Designing a minibinder against a trypanosomatid NTF2-related export protein

How does a small protein cover a surface that is partly greasy and partly charged? This site on the NTF2-related export protein of Trypanosomatidae sets a helix with nonpolar side chains beside a strand bearing carboxylates and exposed backbone groups. A binder has to bury the former while offering partners to any polar groups it shields from water.

The target sequence: MSEYADCTEVAKKALEFRQQFYQLLDNPERRGDIVALYAPNTPLLCEWNGHALPDTASIAAYLGGLPRTNHKVDCVDAQPLPGNERADSFLMTVHGVVTYDDEHKREFFQRFVIRKVEERYYIMNDYYRWLSEKE

The 63-residue starting binder: SKKELAKKIFEKKLKRLKELYGDDDDIEADENPIKIKDDDGNYDTFLFLVRRGNNPWVTIIQV

Predicted structure:
């Protein structure tokens, strides 16, 4: 019961991070800046469509090779990680539709584990998958 | 209304979620959303409280 009252704060943080993430990803001129959202100098647990991306260099290489994208987010689920009294770390899942080069649409799912370090939020884990075309 | 559109989107998501988990797991949701401050005059943000067993979360929909 009290856990629901704490979710409003994490919802605002999730919305701000989601907006920043897809604004960078969907703008090819600024996509390179997205690497700053990932935790630096540490192993990452990130996977995009079966491609393991264990550090910021591999993330930069993979994302830099994508065609132009437009992510339309349909909903976001958010919750604080267990044992985090300040809601400084949270789990966020995103469902929506991605369009490649304004033509090819796929449903997508993305799950983030985000941790606040000092005064900034960083992605520790990132799991991105296209969903079935039947949907 | 924007509230009714957000409820429609949420109901579709909830239906898909319940289909995945079947009869043995109950998904509980408060279908009356919490509206939070609109930072853009063109969009409203609605929070739906959801729980599966002892695992609560919030589903966030902007319309």
């Amino acid at each position: 019961m009290s856990e629901y009252a704490d979710c409003t704060e994490v919802a605002k943080k999730a919305l701000e991070f989601r907006q920043q993430f897809y604004q960078l990803l969907d703008n090819p001129e600024r996509r390179g800046d997205i690497v700053a959202l990932y935790a630096p100098n540490t192993p990452l647990l990130c996977e995009w469509n079966g491609h393991a991306l264990p550090d910021t260099a591999s993330i930069a290489a993979y994302l830099g090779g994508l065609p132009r994208t437009n992510h339309k987010v349909d909903c976001v689920d958010a919750q604080p990680l267990p044992g985090n009294e300040r809601a400084d770390s949270f789990l966020m899942t995103v469902h929506g539709v991605v369009t490649y080069d304004d033509e090819h649409k796929r449903e997508f799912f993305q799950r983030f584990v985000i941790r606040k370090v000092e005064e900034r939020y960083y992605i520790m884990n990132d799991y991105y998958r296209w969903l079935s075309e039947k949907e | 209304s924007k509230k009714e559109l957000a409820k429609k989107i949420f109901e579709k998501k909830l239906k898909r979620l319940k289909e995945l988990y079947g009869d043995d797991d109950d998904i509980e949701a408060d279908e009356n959303p919490i509206k939070i401050k609109d930072d853009d005059g063109n969009y409203d943000t609605f929070l739906f409280l959801v729980r599966r067993g002892n695992n609560p979360w919030v589903t966030i929909i902007q319309v």

Every structure and outcome here is computed, and the verdicts come from modelling the interface, with nothing measured at the bench.

At the start, the binder's fourth strand pairs with the target, V58 and I60 making backbone hydrogen bonds to target A78 and V76. Its third strand lies against the target helix, and its own first helix reaches target C75, D77 and H95. Each variant is built on, and compared with, the leading design at that point, which we call the reference.

1. V50Y ranks far lower than the starting design. Binder V50, on the third strand, only grazes target Y4, and with tyrosine there the model cannot place the binder reliably. The larger ring may be hard to accommodate in these surroundings, but we have no trustworthy contacts to check. The reference stays.

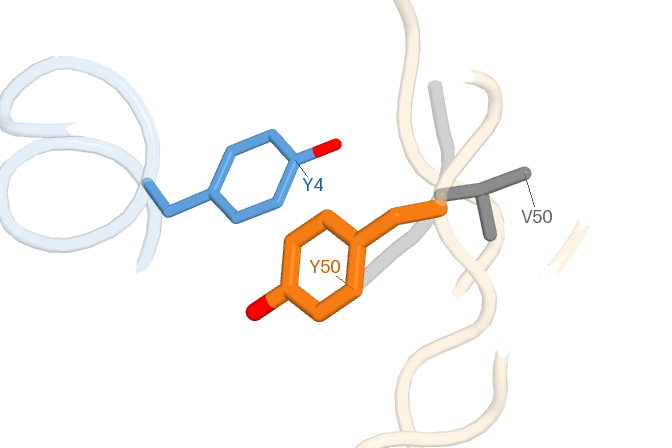
V50Y overlaid on the earlier pose near target Y4, with the old side chain in gray, the new one in orange and target residues in blue. Dashes in these pictures mark polar contacts in a single prediction; some don't hold up in repeat predictions, and the text doesn't count them.

2. V50M+W57K+V58R is predicted to diminish binding sharply, and no dependable complex emerges. In the reference, binder W57 rests against target D77 and Q79, while V58 nestles against C7 and A78. Putting a charged arginine into that nonpolar spot is plausibly costly, though three simultaneous substitutions leave the blame unassigned.

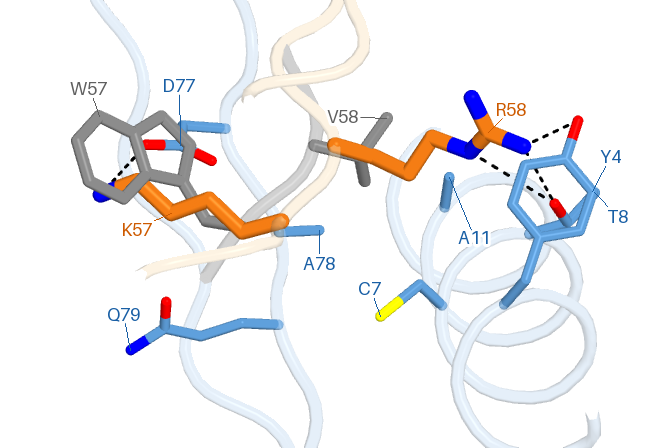
V58R and W57K, with target Y4, C7, T8, A11 and D77 to Q79.

3. L49Y scores about level with the reference. Like the leucine, the tyrosine on the third strand leans on target Y4. Its hydroxyl adds a hydrogen bond to target T8, and binder P56 picks up target C7. The ring fits, but the added contacts bring no clear gain, so we keep the starting design.

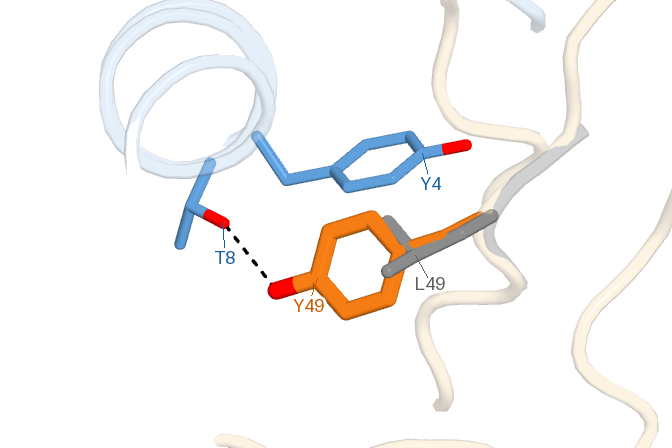
L49Y, with target Y4 and T8.

4. For N55E, the predicted effect is negative. Binder N55, on the fourth strand, hydrogen bonds to target Q79, whereas glutamate merely brushes Q79 and P82. The longer side chain, which accepts hydrogen bonds but cannot donate them, seems a poorer partner here. We leave it behind.

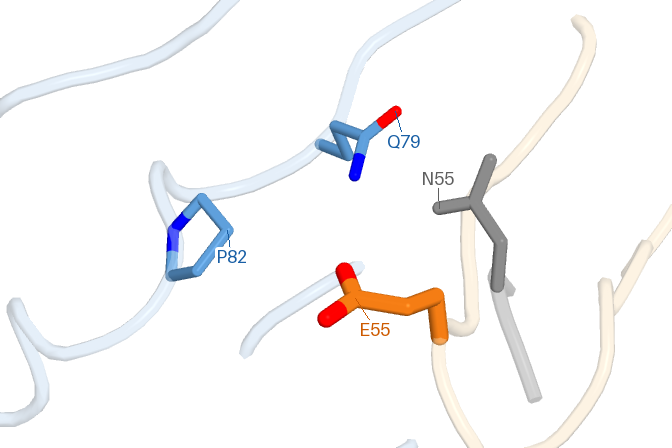
N55E, with target Q79 and P82.

5. L47S+V50M+I61E scores far below the reference, and the binding mode becomes uncertain. Binder L47 had covered target T8 and A11, which serine is probably too small to do. I61 had been at the edge of target D74 and C75, so glutamate could bring like charges together. Neither explanation is tested alone, nor is the methionine.

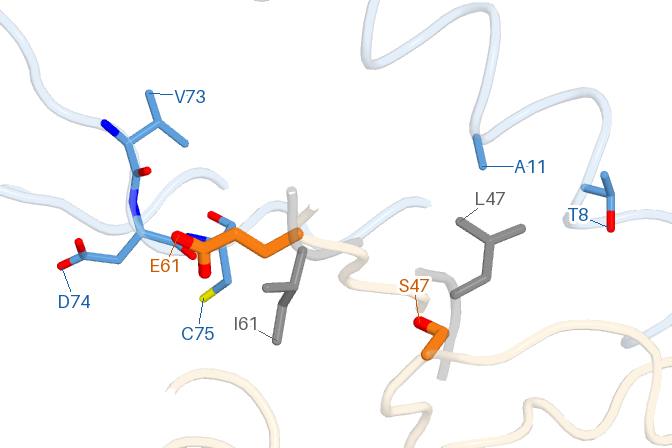
L47S and I61E overlaid on the earlier pose, with target T8, A11 and V73 to C75.

6. E11R+K13N+L49Y is predicted to boost binding. On the binder helix, position 11 has no lasting contact before or after. N13 retains the lysine's contact with target C75 and hydrogen bond to H95, but gives up the salt bridge to D77. Y49 still lies against target Y4.

   Elsewhere, binder R51 gains a salt bridge to target E3, and binder I9 and R16 meet target D74 and H95, while the binder's L47 loses target A11 and its N55 loses the bond to Q79. Since L49Y alone was neutral, the helix substitutions probably contribute, though we cannot separate them. All three enter the new reference.

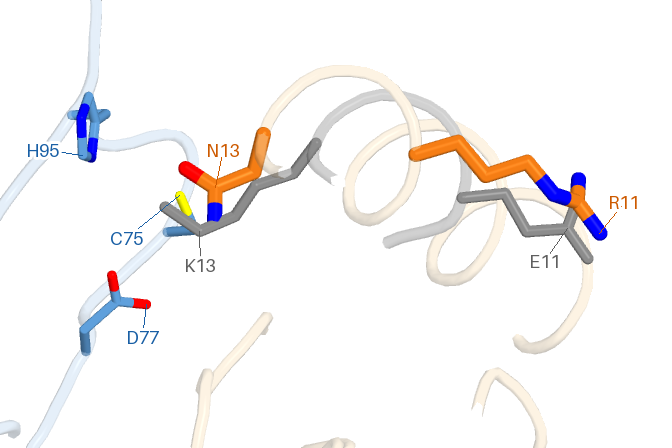
K13N and E11R, with target C75, D77 and H95.

7. With Y49I, predicted binding is weaker. Isoleucine touches target Y4 and also C7, but binder V50 loses a backbone hydrogen bond to Y4, and P56 loses its contact with that ring. New contacts elsewhere, including binder N13 to target D77, do not compensate. The branched side chain may seat this end of the interface less well, and tyrosine stays.

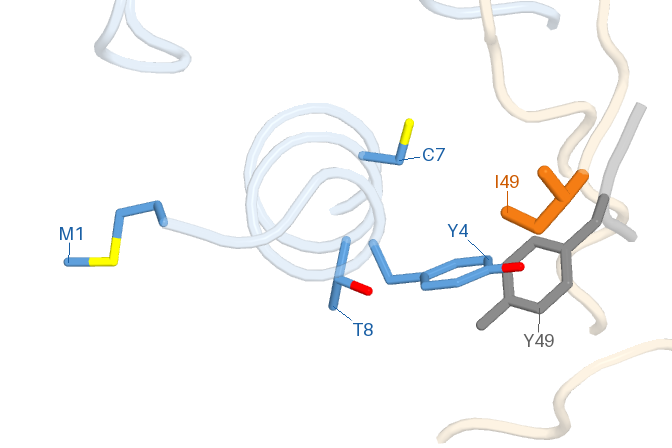
Y49I, with target M1, Y4, C7 and T8.

8. E19Y leaves the ranking essentially unchanged. Binder E19, on the helix, only skims target E135, and tyrosine finds no regular partner. An aromatic ring presumably has little to offer where there is nothing to bury it against. The reference is retained.

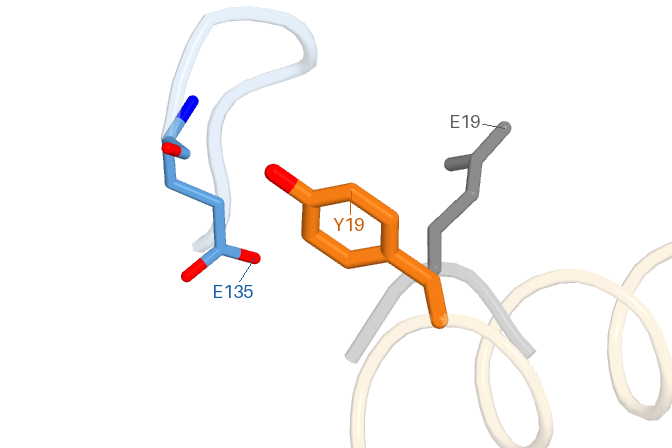
E19Y, with target E135.

9. The predicted effect of E19D is neutral. The shorter acid loses even the glancing approach to target E135. With glutamate, tyrosine and aspartate all faring alike, binder position 19 appears to lie outside the working interface, and we keep the glutamate.

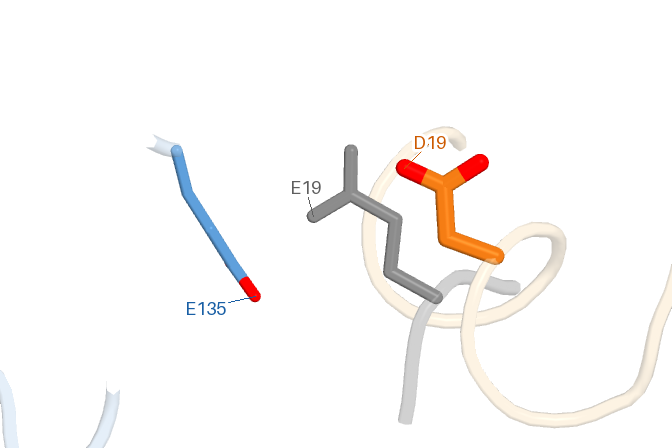
E19D, with target E135.

10. Q62M ranks lower. Near the end of the fourth strand, binder Q62 lies against target L15 and hydrogen bonds to R18. Methionine touches both but forfeits that bond, and binder L47 loses target T8. Glutamine probably suits this border because it offers both a short carbon chain for the leucine and an oxygen for the arginine. It stays.

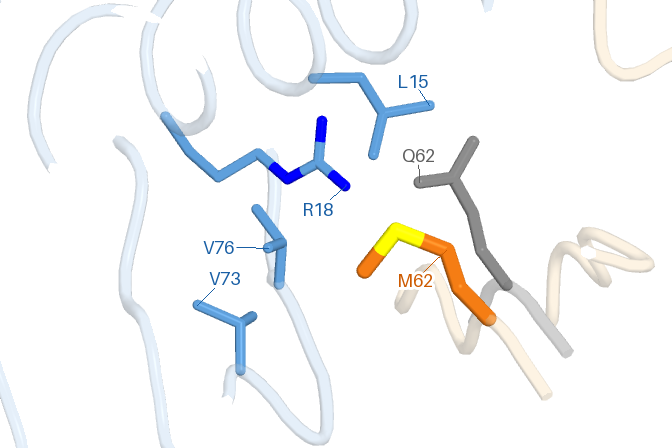
Q62M, with target L15, R18, V73 and V76.

11. L20K scores above the reference. The leucine on the binder helix hardly reaches target E135, and lysine makes no persistent contact. Binder N55 recovers its hydrogen bond to target Q79, while the binder helix loses its links to target D74 and E107, along with N13's bond to H95. These contacts do not explain the gain, although lysine may simply suit an exposed position. K20 is carried forward.

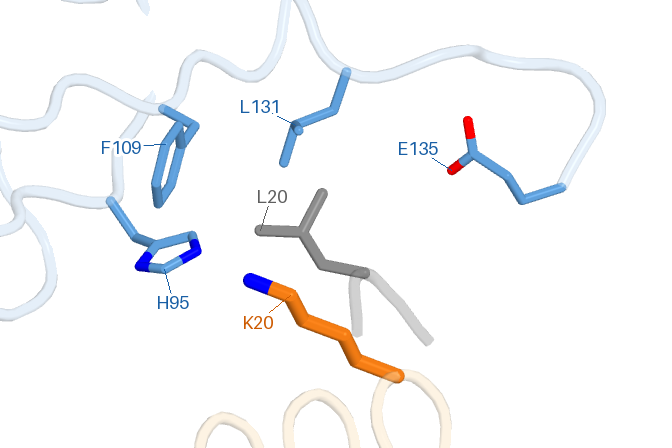
L20K, with target H95, F109, L131 and E135.

12. For V50Y, on this reference, the predicted effect is positive. Valine made a backbone hydrogen bond to target Y4, while tyrosine reaches over to hydrogen bond with target D77. Binder N13 now bonds to D77 too, and binder L47 and Y49 gain target A11 and C7, though P56 loses E3.

    This same substitution ranked far lower in variant 1. One possibility is that replacing binder K13, the former partner of target D77, opened the way for the tyrosine, but the two backgrounds differ in other places too. Y50 joins the reference.

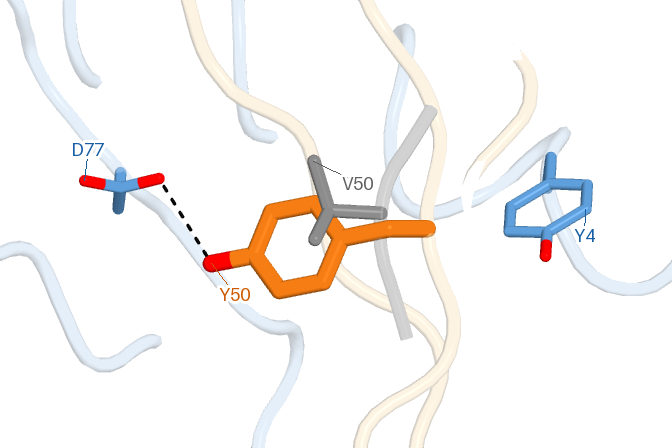
V50Y, with target Y4 and D77.

13. L47H+Y49N+Q62M is predicted to diminish binding greatly, leaving no credible placement. All three positions had faced the target helix: binder L47 at target T8 and A11, Y49 at Y4, C7 and T8, and Q62 at L15 and R18. Q62M was already unfavorable alone, and making the other two more polar probably strips away nonpolar cover as well.

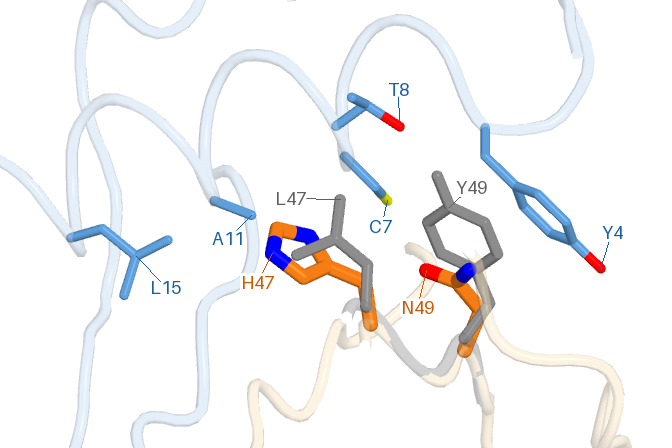
Y49N and L47H, with target Y4, C7, T8, A11 and L15.

14. L17D+V58I+I60A ranks far lower. The backbone bonds to target A78 and V76 survive, but binder I58 trades side-chain contact with A78 for V10, and A60 touches L15 in place of A11 and V76. Binder L17 had grazed target D77, and aspartate there has no stable partner.

    The binder settles differently, with its I34 and I36 meeting target L15 while its N13 and R16 lose their partners. An underfilled core and repulsion near target D77 are both plausible causes. Evidently, intact strand pairing does not guarantee a good result.

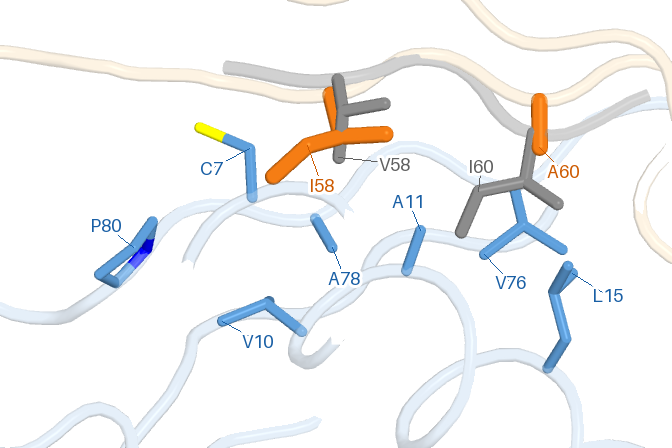
V58I and I60A, with target C7, V10, A11, L15, V76, A78 and P80.

15. Y50N makes predicted binding much weaker. Asparagine lacks the tyrosine's hydrogen bond to target D77 and only brushes Y4. Binder T59 gains contact with D77, but W57 loses target A78 and L91, and V58 loses side-chain contact with A78. The amide seems too short to do the tyrosine's job, and the neighboring fit loosens.

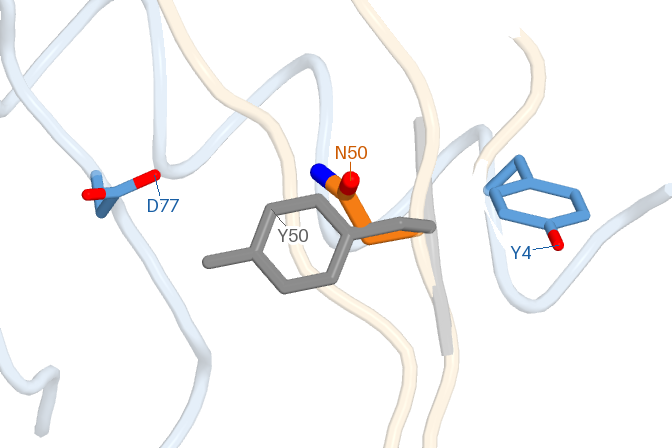
Y50N, with target Y4 and D77.

16. K20A+R51N+V58M scores far below the reference, and the model finds no convincing arrangement. Binder K20 had only a marginal contact with target F109. R51N removes the charge that paired with target E3, and V58M puts a longer chain into the space among target C7, A11 and A78. Either of the latter two could matter, but neither is isolated.

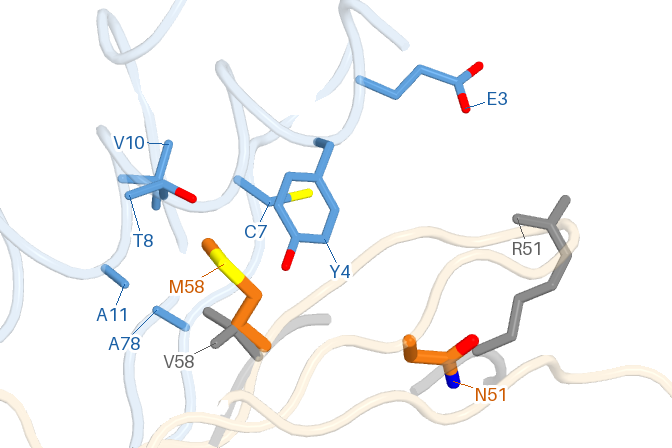
V58M and R51N, with target E3, Y4, C7, T8, V10, A11 and A78.

17. For N13L+Y49R+Y50R, the predicted effect is strongly negative, with the docking left unresolved. The variant replaces binder N13 and Y50, both hydrogen-bond partners of target D77, and the Y49 ring that covers target Y4 and C7. Arginine could in principle pair with an aspartate, but adding positive charge does not rescue this combination.

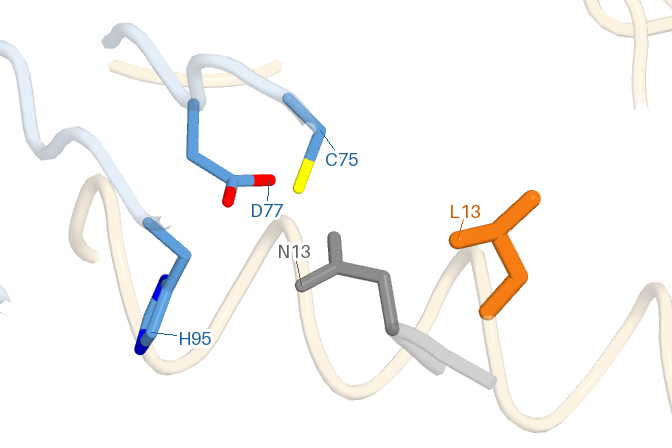
N13L overlaid on the earlier pose, with target C75, D77 and H95.

18. Y50H ranks much lower. Histidine only just reaches target Y4 and D77, and the hydrogen bond is gone. Binder T59 gains contact with D77, but binder L47, Y49 and W57 lose target A11, C7 and A78, respectively. Together with the asparagine, this suggests that a polar group or a ring is insufficient without tyrosine's reach.

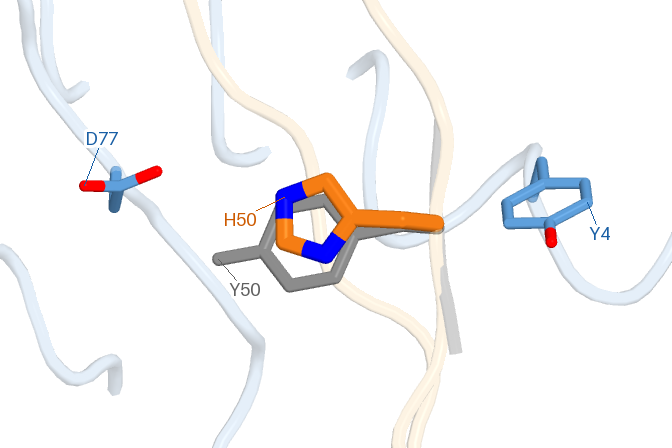
Y50H, with target Y4 and D77.

19. With I34E+Y50V+T59I, predicted binding is far weaker. On the binder's second strand, I34 had no regular contact, and glutamate only skims target T8. V50 and I59 cannot make the side-chain hydrogen bonds that Y50 and T59 made to target D77. Binder N13 loses its bond to D77 too, and W57 loses target A78 and L91. Stranding that carboxylate is a likely cost, though the substitutions are not separated.

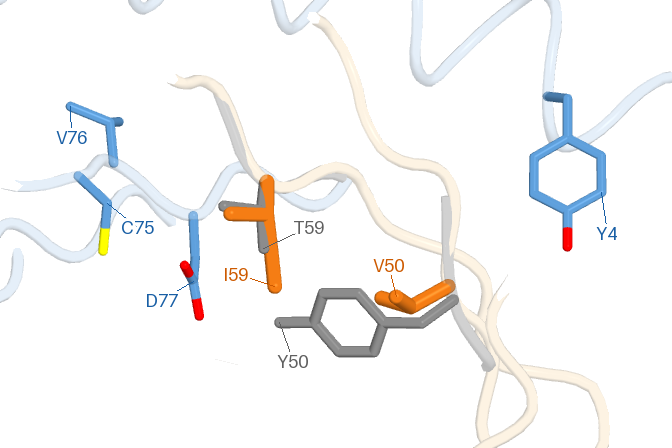
T59I and Y50V, with target Y4, C75, V76 and D77.

The overall best is variant 12, which carries E11R+K13N+L20K+L49Y+V50Y. It ranks far above the start, and its modelled interface is confident.

The final sequence: SKKELAKKIFRKNLKRLKEKYGDDDDIEADENPIKIKDDDGNYDTFLFYYRRGNNPWVTIIQV

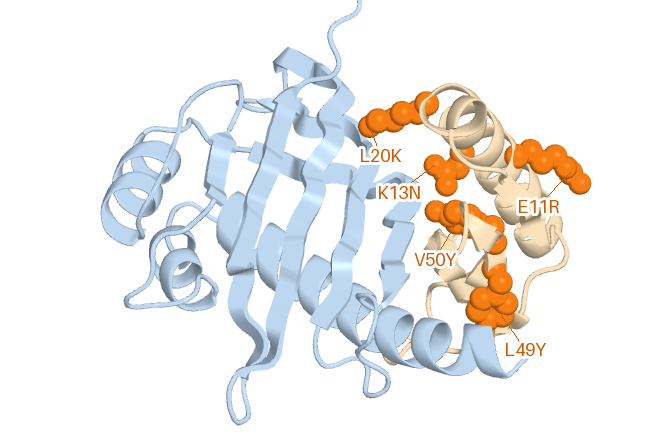
The whole final complex, with the target in pale blue, the binder in pale orange and the side chains that differ from the start as orange spheres.

So what does this target want? The predictions favor a binder strand paired with target V76 and A78, with well-fitting nonpolar side chains at binder 58 and 60 and leucine at 47 covering the target helix around A11. Binder W57 lies across target D77 to Q79 and L91. The evidence for these side chains comes from contacts and combined substitutions. At binder 49, tyrosine against target Y4 is preferred to isoleucine, although leucine did as well in the starting design.

The predictions also favor surrounding target D77 with neutral hydrogen-bond donors, namely binder N13, T59 and Y50. That tyrosine has the clearest support, but only once the earlier substitutions are in place. At the rim, the favored design keeps binder Q62 for target R18, R51 for target E3, and asparagine over glutamate at 55. Lysine is preferred to leucine at binder 20, for unclear reasons, while position 19 tolerates both replacements tried.

The changes to avoid, according to these models, are shortening binder Y50, trading the rim's hydrogen bonds for plain nonpolar contact, and combinations that shrink, charge or crowd the nonpolar core.